User: What surface of the target does this minibinder cover? The target is a thioredoxin from Betaproteobacteria, and the binder has 77 residues.

Target sequence: MSDIPIMSEQIKNVSDASFEGDVLKSSQPVLVDYWAAWCGPCKMIAPILEEVASEYAGRLTVAKLNVDENQGTAAKYGIRGIPTLMLFKDGQAAATKVGALSKSQLTAFLDSAL

Starting binder: PNFILRFALAKTEEERKRILVETAKYYIDILKKHGASPKFIDFAEENVKVWSELDNPEYQLAFMLGLEEEVIKILAQ

Co-folded model of the target and the binder:
């Protein structure tokens, strides 16, 4: 009988304080969504991110970072336009996309970079 | 002469871009006047550029409405 993770398809919230542990030192690749509450398009891609978190479970962790609350990390990675999706692999920023993506664009981005 | 209605009636990519830029500029000027942080304004202005270059009416509208929400909030303080 295989263990099926009970861990939900939930997206992990990360912060300036948790970024190193949750993203840079993660044993899996981490897709970080940089967002803000005032950003309408950020809200529109949220369902797509939920789908990806489910579909890539075990291969990828999906995280969100609020740039208004975590300005240190946003500045460190030069985040200017949002939403920005940044893929981290082995503690390094491996790929970045600015602006909204369709589900197929996001999966193509991930499949090419994972 | 409602920005949102004008946007909904626009027939071309260029017309949508023009209305988006005009609307965002109007809302951002209000936010500046009422004390929105420089960092918020910088992000908002950068995102005007992003969405003026990406012709996706649904996302463009969502961006405009998000700025409108912030204007409503700051004026209610």
């Amino acid at each position: 009988m295989s263990d099926i993770p009970i861990m939900s398809e939930q997206i992990k919230n990360v912060s300036d304080a948790s970024f190193e542990g949750d993203v840079l030192k993660s044993s899996q690749p981490v897709l970080v969504d940089y967002w803000a509450a005032w950003c309408g398009p950020c809200k529109m891609i949220a369902p797509i991110l939920e789908e990806v978190a489910s579909e890539y479970a075990g291969r990828l962790t999906v995280a969100k970072l609020n740039v208004d609350e975590n300005q240190g990390t946003a500045a460190k990675y030069g985040i200017r336009g949002i939403p920005t999706l940044m893929l981290f692999k082995d503690g390094q920023a491996a790929a970045t996309k600015v602006g909204a993506l369709s589900k197929s664009q996001l999966t193509a981005f991930l499949d090419s970079a994972l | 002469p409602n920005f949102i209605l004008r946007f909904a009636l626009a027939k071309t990519e260029e017309e949508r871009k023009r209305i988006l830029v005009e609307t965002a500029k109007y809302y951002i000027d209000i936010l500046k006047k009422h004390g929105a942080s420089p960092k918020f304004i910088d992000f908002a202005e950068e995102n005007v550029k992003v969405w003026s270059e990406l012709d996706n009416p649904e996302y463009q509208l969502a961006f405009m409405l998000g700025l409108e929400e912030e204007v409503i909030k700051i004026l209610a303080q």

Expert: The surface in question is a patchwork of thioredoxin loops and helices. It takes in the stretch from Trp38 to Ile48, a patch around Val67, and the loops from Ile79 to Pro83 and from Gly99 to Ser102. Every structure and binding outcome here is a computer prediction, not a measurement. The starting binder has no reliable placement on the target. It serves as the first running best, and each candidate makes one mutation in whichever binder holds that place.

User: Relative to the start, is the Phe43→Met candidate a tighter or a looser binder?

Expert: Tighter, by prediction, and it becomes the running best. With phenylalanine at this position in helix 3, there are no dependable contacts to describe. With methionine the binder settles into place, and the new side chain rests against the target's Trp38. A flexible, unbranched chain may fit beside that large ring more easily than a rigid phenyl group.

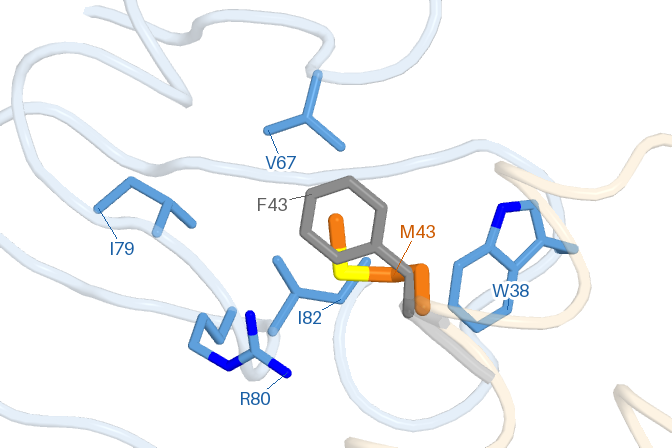
Phe43→Met is shown with the old side chain in gray, the new one in orange, and target Trp38, Val67, Ile79, Arg80 and Ile82 in blue. These views use one predicted model apiece and draw its polar contacts as dashes; the text counts only contacts that most of the models share.

User: Is Ala62→Gln harmful or helpful to the complex?

Expert: It is predicted to be harmful, so alanine stays. The binder's Ala62, in helix 4, nestles against the target's Gly40, Pro41 and Met44, whereas the glutamine candidate cannot be placed with confidence. Probably the surfaces come close enough here to admit a methyl group but not a long polar side chain.

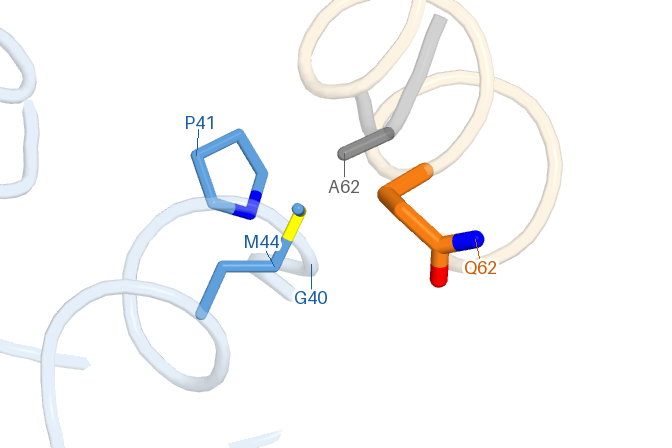
Ala62→Gln is shown beside target Gly40, Pro41 and Met44.

User: Describe how the Leu54→Gly candidate binds compared with the running best.

Expert: It is expected to bind more weakly, and is set aside. Leu54 lies in a binder loop and only grazes the target's Val98 and Gly99, yet with glycine no clear binding arrangement emerges. Such faint contact does not explain the loss, though leucine may help the loop hold its shape.

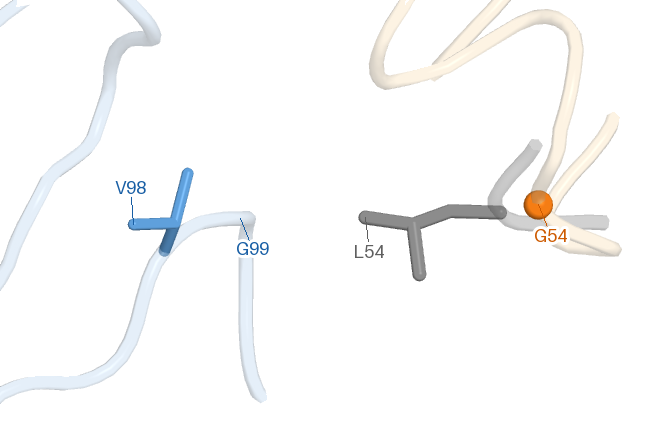
Leu54→Gly is shown near target Val98 and Gly99.

User: Does Ala44→Asn give a tighter or a looser binder?

Expert: A far tighter one in the prediction, and the mutation is carried forward. Alanine at this helix 3 position hardly reaches the target's Trp38, while asparagine lies against it. Along the same helix, the binder's Met43 now meets target Ile79, and its Glu46 meets target Gly81. The somewhat longer side chain may seat the whole helix better by resting its flat amide on the tryptophan.

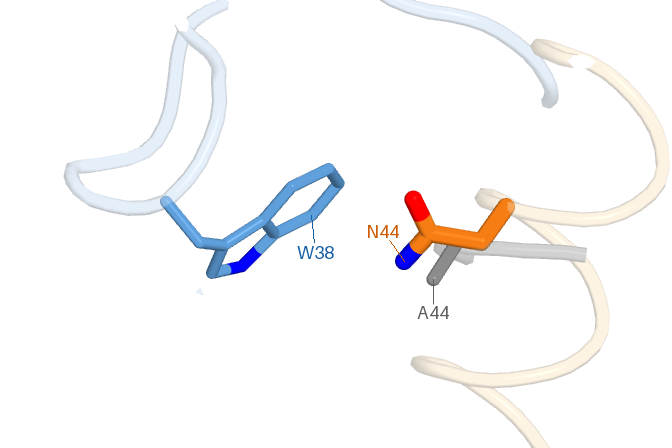
Ala44→Asn is shown next to target Trp38.

User: Does Tyr59→Leu help or harm the complex?

Expert: The predicted harm is large, and tyrosine is retained. From helix 4, the binder's Tyr59 leans on the target's Pro41, Met44, Ile45 and Ala100. The leucine candidate has no trustworthy position on the target. Leucine would ordinarily suit such a nonpolar patch, so these contacts do not account for the result.

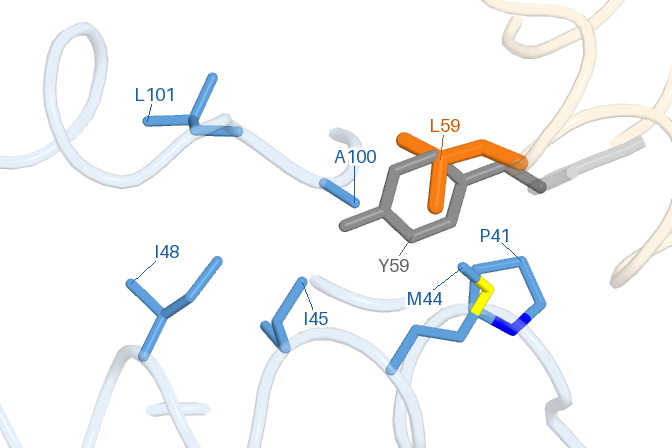
Tyr59→Leu is shown among target Pro41, Met44, Ile45, Ile48, Ala100 and Leu101.

User: How does the Lys39→Arg candidate bind compared with the running best?

Expert: It is modelled to bind more tightly, and takes over as the running best. Lysine, in helix 3, lies against the target's Gln71. Arginine keeps that contact, adding a salt bridge with target Asp68 and a hydrogen bond to the backbone of target Val67. Since the charge is unchanged, the benefit plausibly comes from the broad guanidinium group, which can engage several partners at once. Meanwhile the binder's Met43 trades target Ile79 for Ile82, and its Asn47 gains contact with target Gly81.

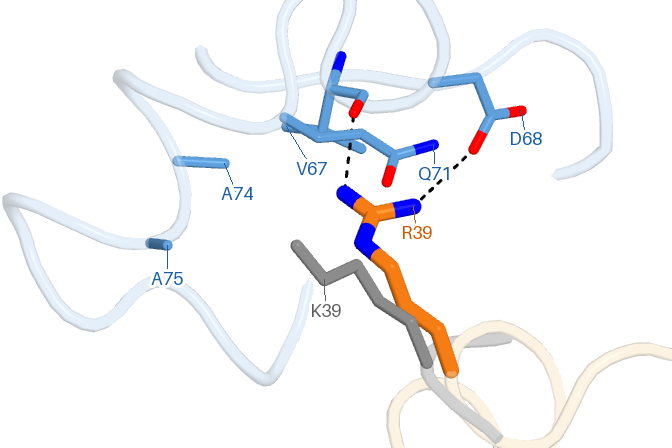
Lys39→Arg is shown with target Val67, Asp68, Gln71, Ala74 and Ala75.

User: Relative to the running best, is the Trp51→Tyr candidate tighter or looser?

Expert: Tighter, as computed, so tyrosine is kept. Tryptophan at this helix 3 position presses on the target's Pro41, Gly99 and Ala100. Tyrosine stays against Pro41 and forms hydrogen bonds to the target backbone at Ile82 and Ala100. Its hydroxyl can both donate and accept, which may suit exposed loop backbone better than extra ring surface does. Elsewhere, the binder's Asp42 gains a salt bridge with target Arg80, and its Tyr59 exchanges target Pro41 for Leu101.

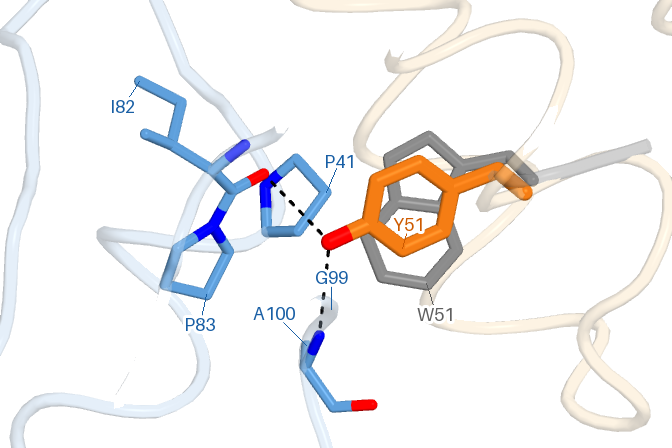
Trp51→Tyr is shown with target Pro41, Ile82, Pro83, Gly99 and Ala100.

User: Is Asn47→His harmful or helpful?

Expert: Harmful, according to the prediction, so asparagine remains. The binder's Asn47, in helix 3, touches target Gly81 and hydrogen bonds to the backbone of target Ile82. Histidine does both and also packs against target Trp38 and Ile82. However, the binder loses the salt bridge from Asp42 to target Arg80, the contact of Glu46 with target Gly81, and the hydrogen bond from Tyr51 to target Ala100. The bulkier ring seems to win local contact by displacing its neighbours.

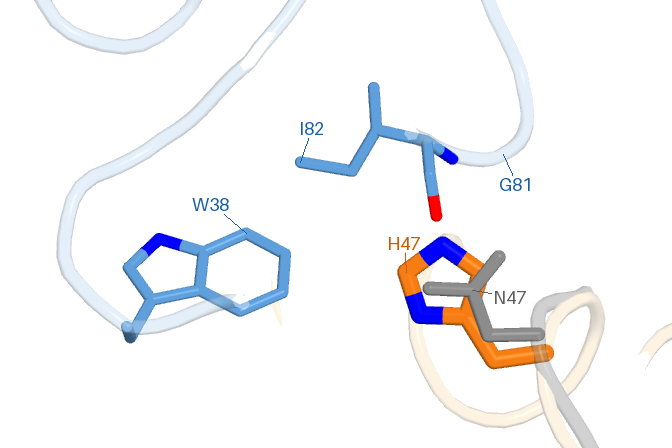
Asn47→His is shown beside target Trp38, Gly81 and Ile82.

User: Describe how the Met43→Pro candidate compares with the running best.

Expert: Its predicted binding is far weaker, and it is dropped. The binder's Met43 now sits among the target's Trp38, Val67, Arg80 and Ile82, while the proline candidate finds no convincing fit. Proline lacks both methionine's reach and the backbone NH that a helix relies on, so it probably removes packing and distorts helix 3 as well.

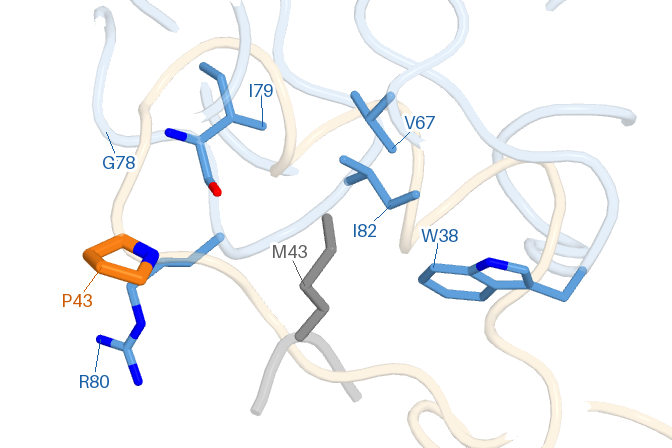
Met43→Pro is laid onto the earlier design's pose, with target Trp38, Val67, Gly78, Ile79, Arg80 and Ile82.

User: Is the binder tighter or looser with Asn44→Tyr?

Expert: Looser, by prediction, so the running best stands. Both side chains reach from helix 3 to lie against the target's Trp38, and tyrosine even adds a hydrogen bond to that residue's backbone. The contacts leave the decline unexplained. Taken with the alanine result, it may mean that this position prefers an intermediate size.

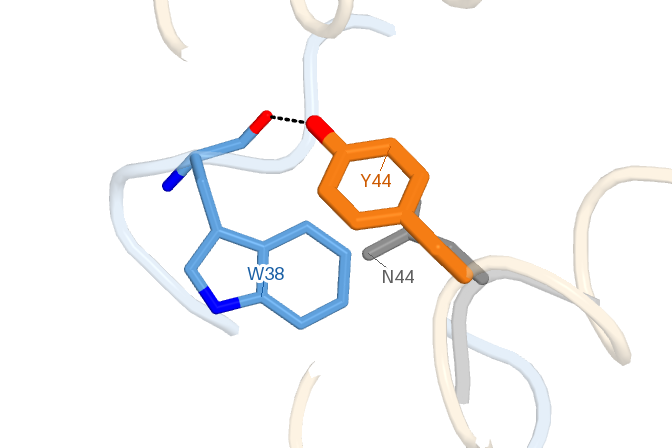
Asn44→Tyr is shown next to target Trp38.

User: Does Leu54→Asp harm or help the complex?

Expert: It is computed to be very harmful, and leucine stays. This loop residue only brushes the target's Ala100, but with aspartate the binder's placement becomes uncertain. Direct contact again explains little. Since both glycine and aspartate fare worse, leucine's nonpolar bulk may support the binder's own structure.

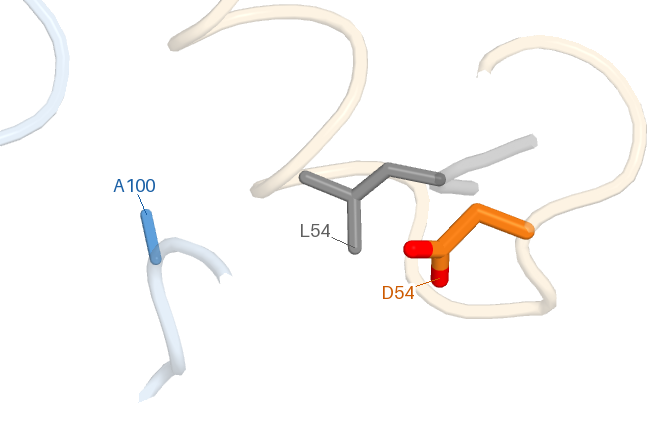
Leu54→Asp is shown near target Ala100.

User: How does the Tyr59→Ser candidate bind compared with the running best?

Expert: It is predicted to bind about as well, and the running best is unchanged. The binder's Tyr59 covers the target's Met44, Ile45, Ala100 and Leu101, with a hydrogen bond to the Leu101 backbone. Serine keeps only the Met44 contact. At the same time, the binder's Tyr51 gains target Gly99, and its Glu69 forms a salt bridge with target Lys43, which may offset the loss.

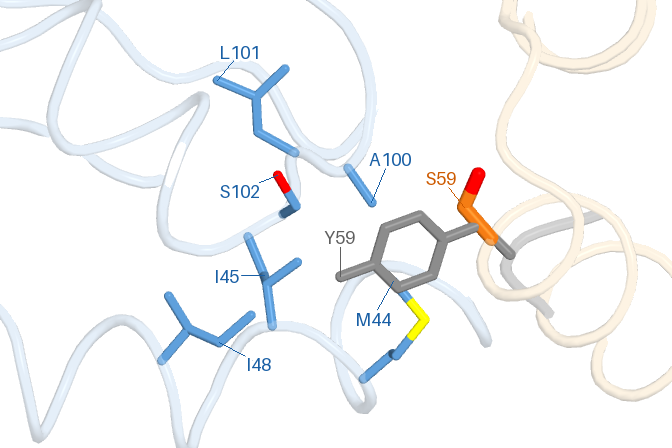
Tyr59→Ser is shown among target Met44, Ile45, Ile48, Ala100, Leu101 and Ser102.

User: Is the Glu69→Gln candidate a tighter or a looser binder?

Expert: Neither; its predicted affinity roughly matches the running best, which keeps glutamate. There, Glu69 in helix 4 only skims the target's Lys43, and glutamine makes no lasting contact with the target. A charge at this edge of the interface appears to matter little.

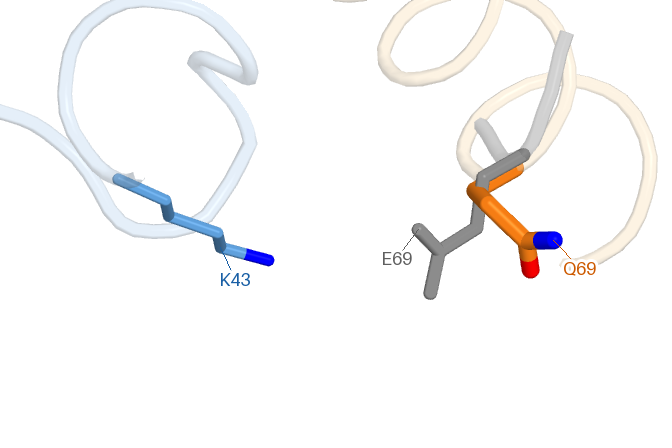
Glu69→Gln is shown near target Lys43.

User: Is Val50→Asn harmful or helpful to the complex?

Expert: Strongly harmful in the prediction, so valine is retained. The binder's Val50, in helix 3, lightly touches the target's Val98 and Gly99, and asparagine makes similarly faint contact with target Gly81 and Val98. The binder's Asp42 loses its salt bridge with target Arg80, and its Asn47 comes away from target Gly81. The damage may therefore be indirect, through a shift in how the helix sits, although the contacts hardly explain its size.

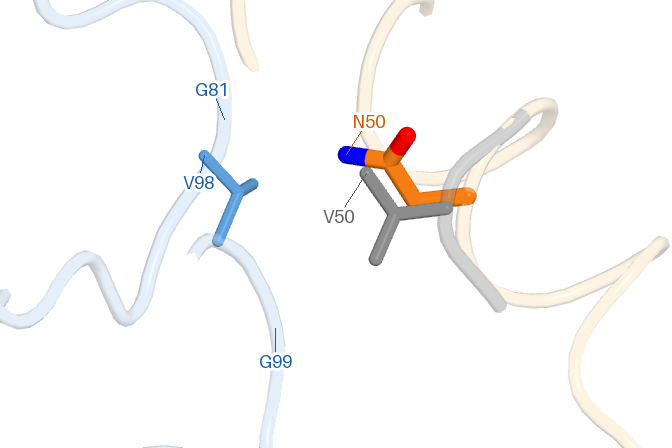
Val50→Asn is shown with target Gly81, Val98 and Gly99.

User: Describe how the Tyr51→Met candidate binds compared with the running best.

Expert: It is expected to bind more weakly, and is not kept. Methionine preserves the packing against the target's Pro41 but loses tyrosine's hydrogen bonds to the target backbone at Ile82 and Ala100. The binder's Tyr59 regains target Pro41, while its Asp42 and Met43 both lose their hold on target Arg80. Tryptophan and methionine each fall short of tyrosine, which points to the value of a well-placed hydroxyl.

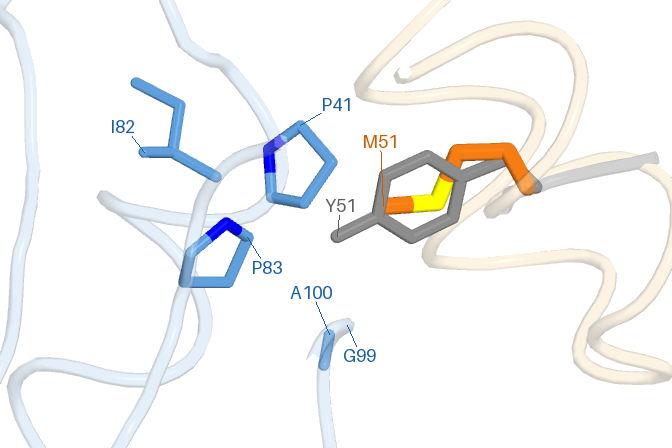
Tyr51→Met is shown with target Pro41, Ile82, Pro83, Gly99 and Ala100.

User: Does Tyr59→Ile make the binder tighter or looser?

Expert: Neither; the modelled affinity is about the same, and tyrosine stays. Isoleucine keeps the contacts with target Met44 and Ala100, adds Pro41, and gives up Ile45 and Leu101, including the backbone hydrogen bond. The binder's Tyr51 again picks up target Gly99. With serine and isoleucine both tolerated, the aromatic ring looks dispensable in this design. The leucine candidate lacks Lys39→Arg and Trp51→Tyr, so its poor showing could reflect either a more fragile interface or something specific to leucine.

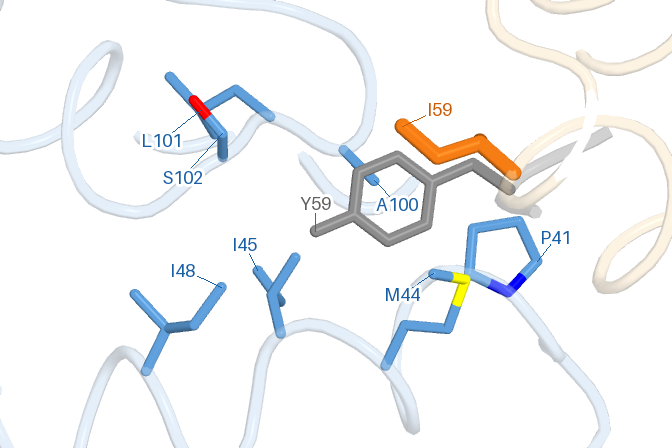
Tyr59→Ile is shown among target Pro41, Met44, Ile45, Ile48, Ala100, Leu101 and Ser102.

User: Which design ranks best overall?

Expert: The one carrying Phe43→Met, Ala44→Asn, Lys39→Arg and Trp51→Tyr, all in helix 3. It is predicted to bind far better than the start, and its interface is modelled with confidence.

Final binder: PNFILRFALAKTEEERKRILVETAKYYIDILKKHGASPRFIDMNEENVKVYSELDNPEYQLAFMLGLEEEVIKILAQ

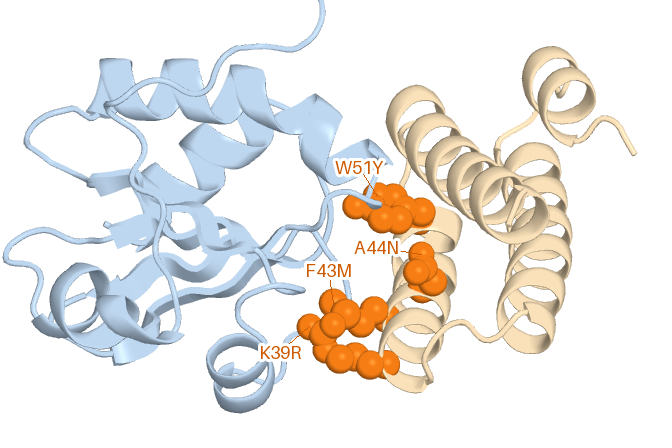
The whole final complex is shown with the target in pale blue, the binder in pale orange, and the side chains that differ from the start as orange spheres.

User: What does this target want from a binder?

Expert: The predictions favor a helix that packs around the target's Trp38 and offers hydrogen bonds to nearby loop backbone. In the binder, that means a flexible nonpolar methionine at 43, modestly sized asparagines at 44 and 47, and a tyrosine at 51 that reaches target Ile82 and Ala100. Arginine at binder position 39 pairs with target Asp68, while the binder's Asp42 and Glu46 pair with target Arg80. The binder's Phe40 and Glu70 also lie against target Trp38, and its Phe63 against target Pro41, though no candidate tests them.

On the binder's helix 4, the predictions favor a small residue at 62, while allowing glutamine at 69 and serine or isoleucine at 59, where leucine calls for caution. They disfavor proline at 43, larger rings at 44 and 47, and tryptophan or methionine at 51. They also favor keeping the binder's nonpolar Val50 and Leu54, even though both scarcely touch the target.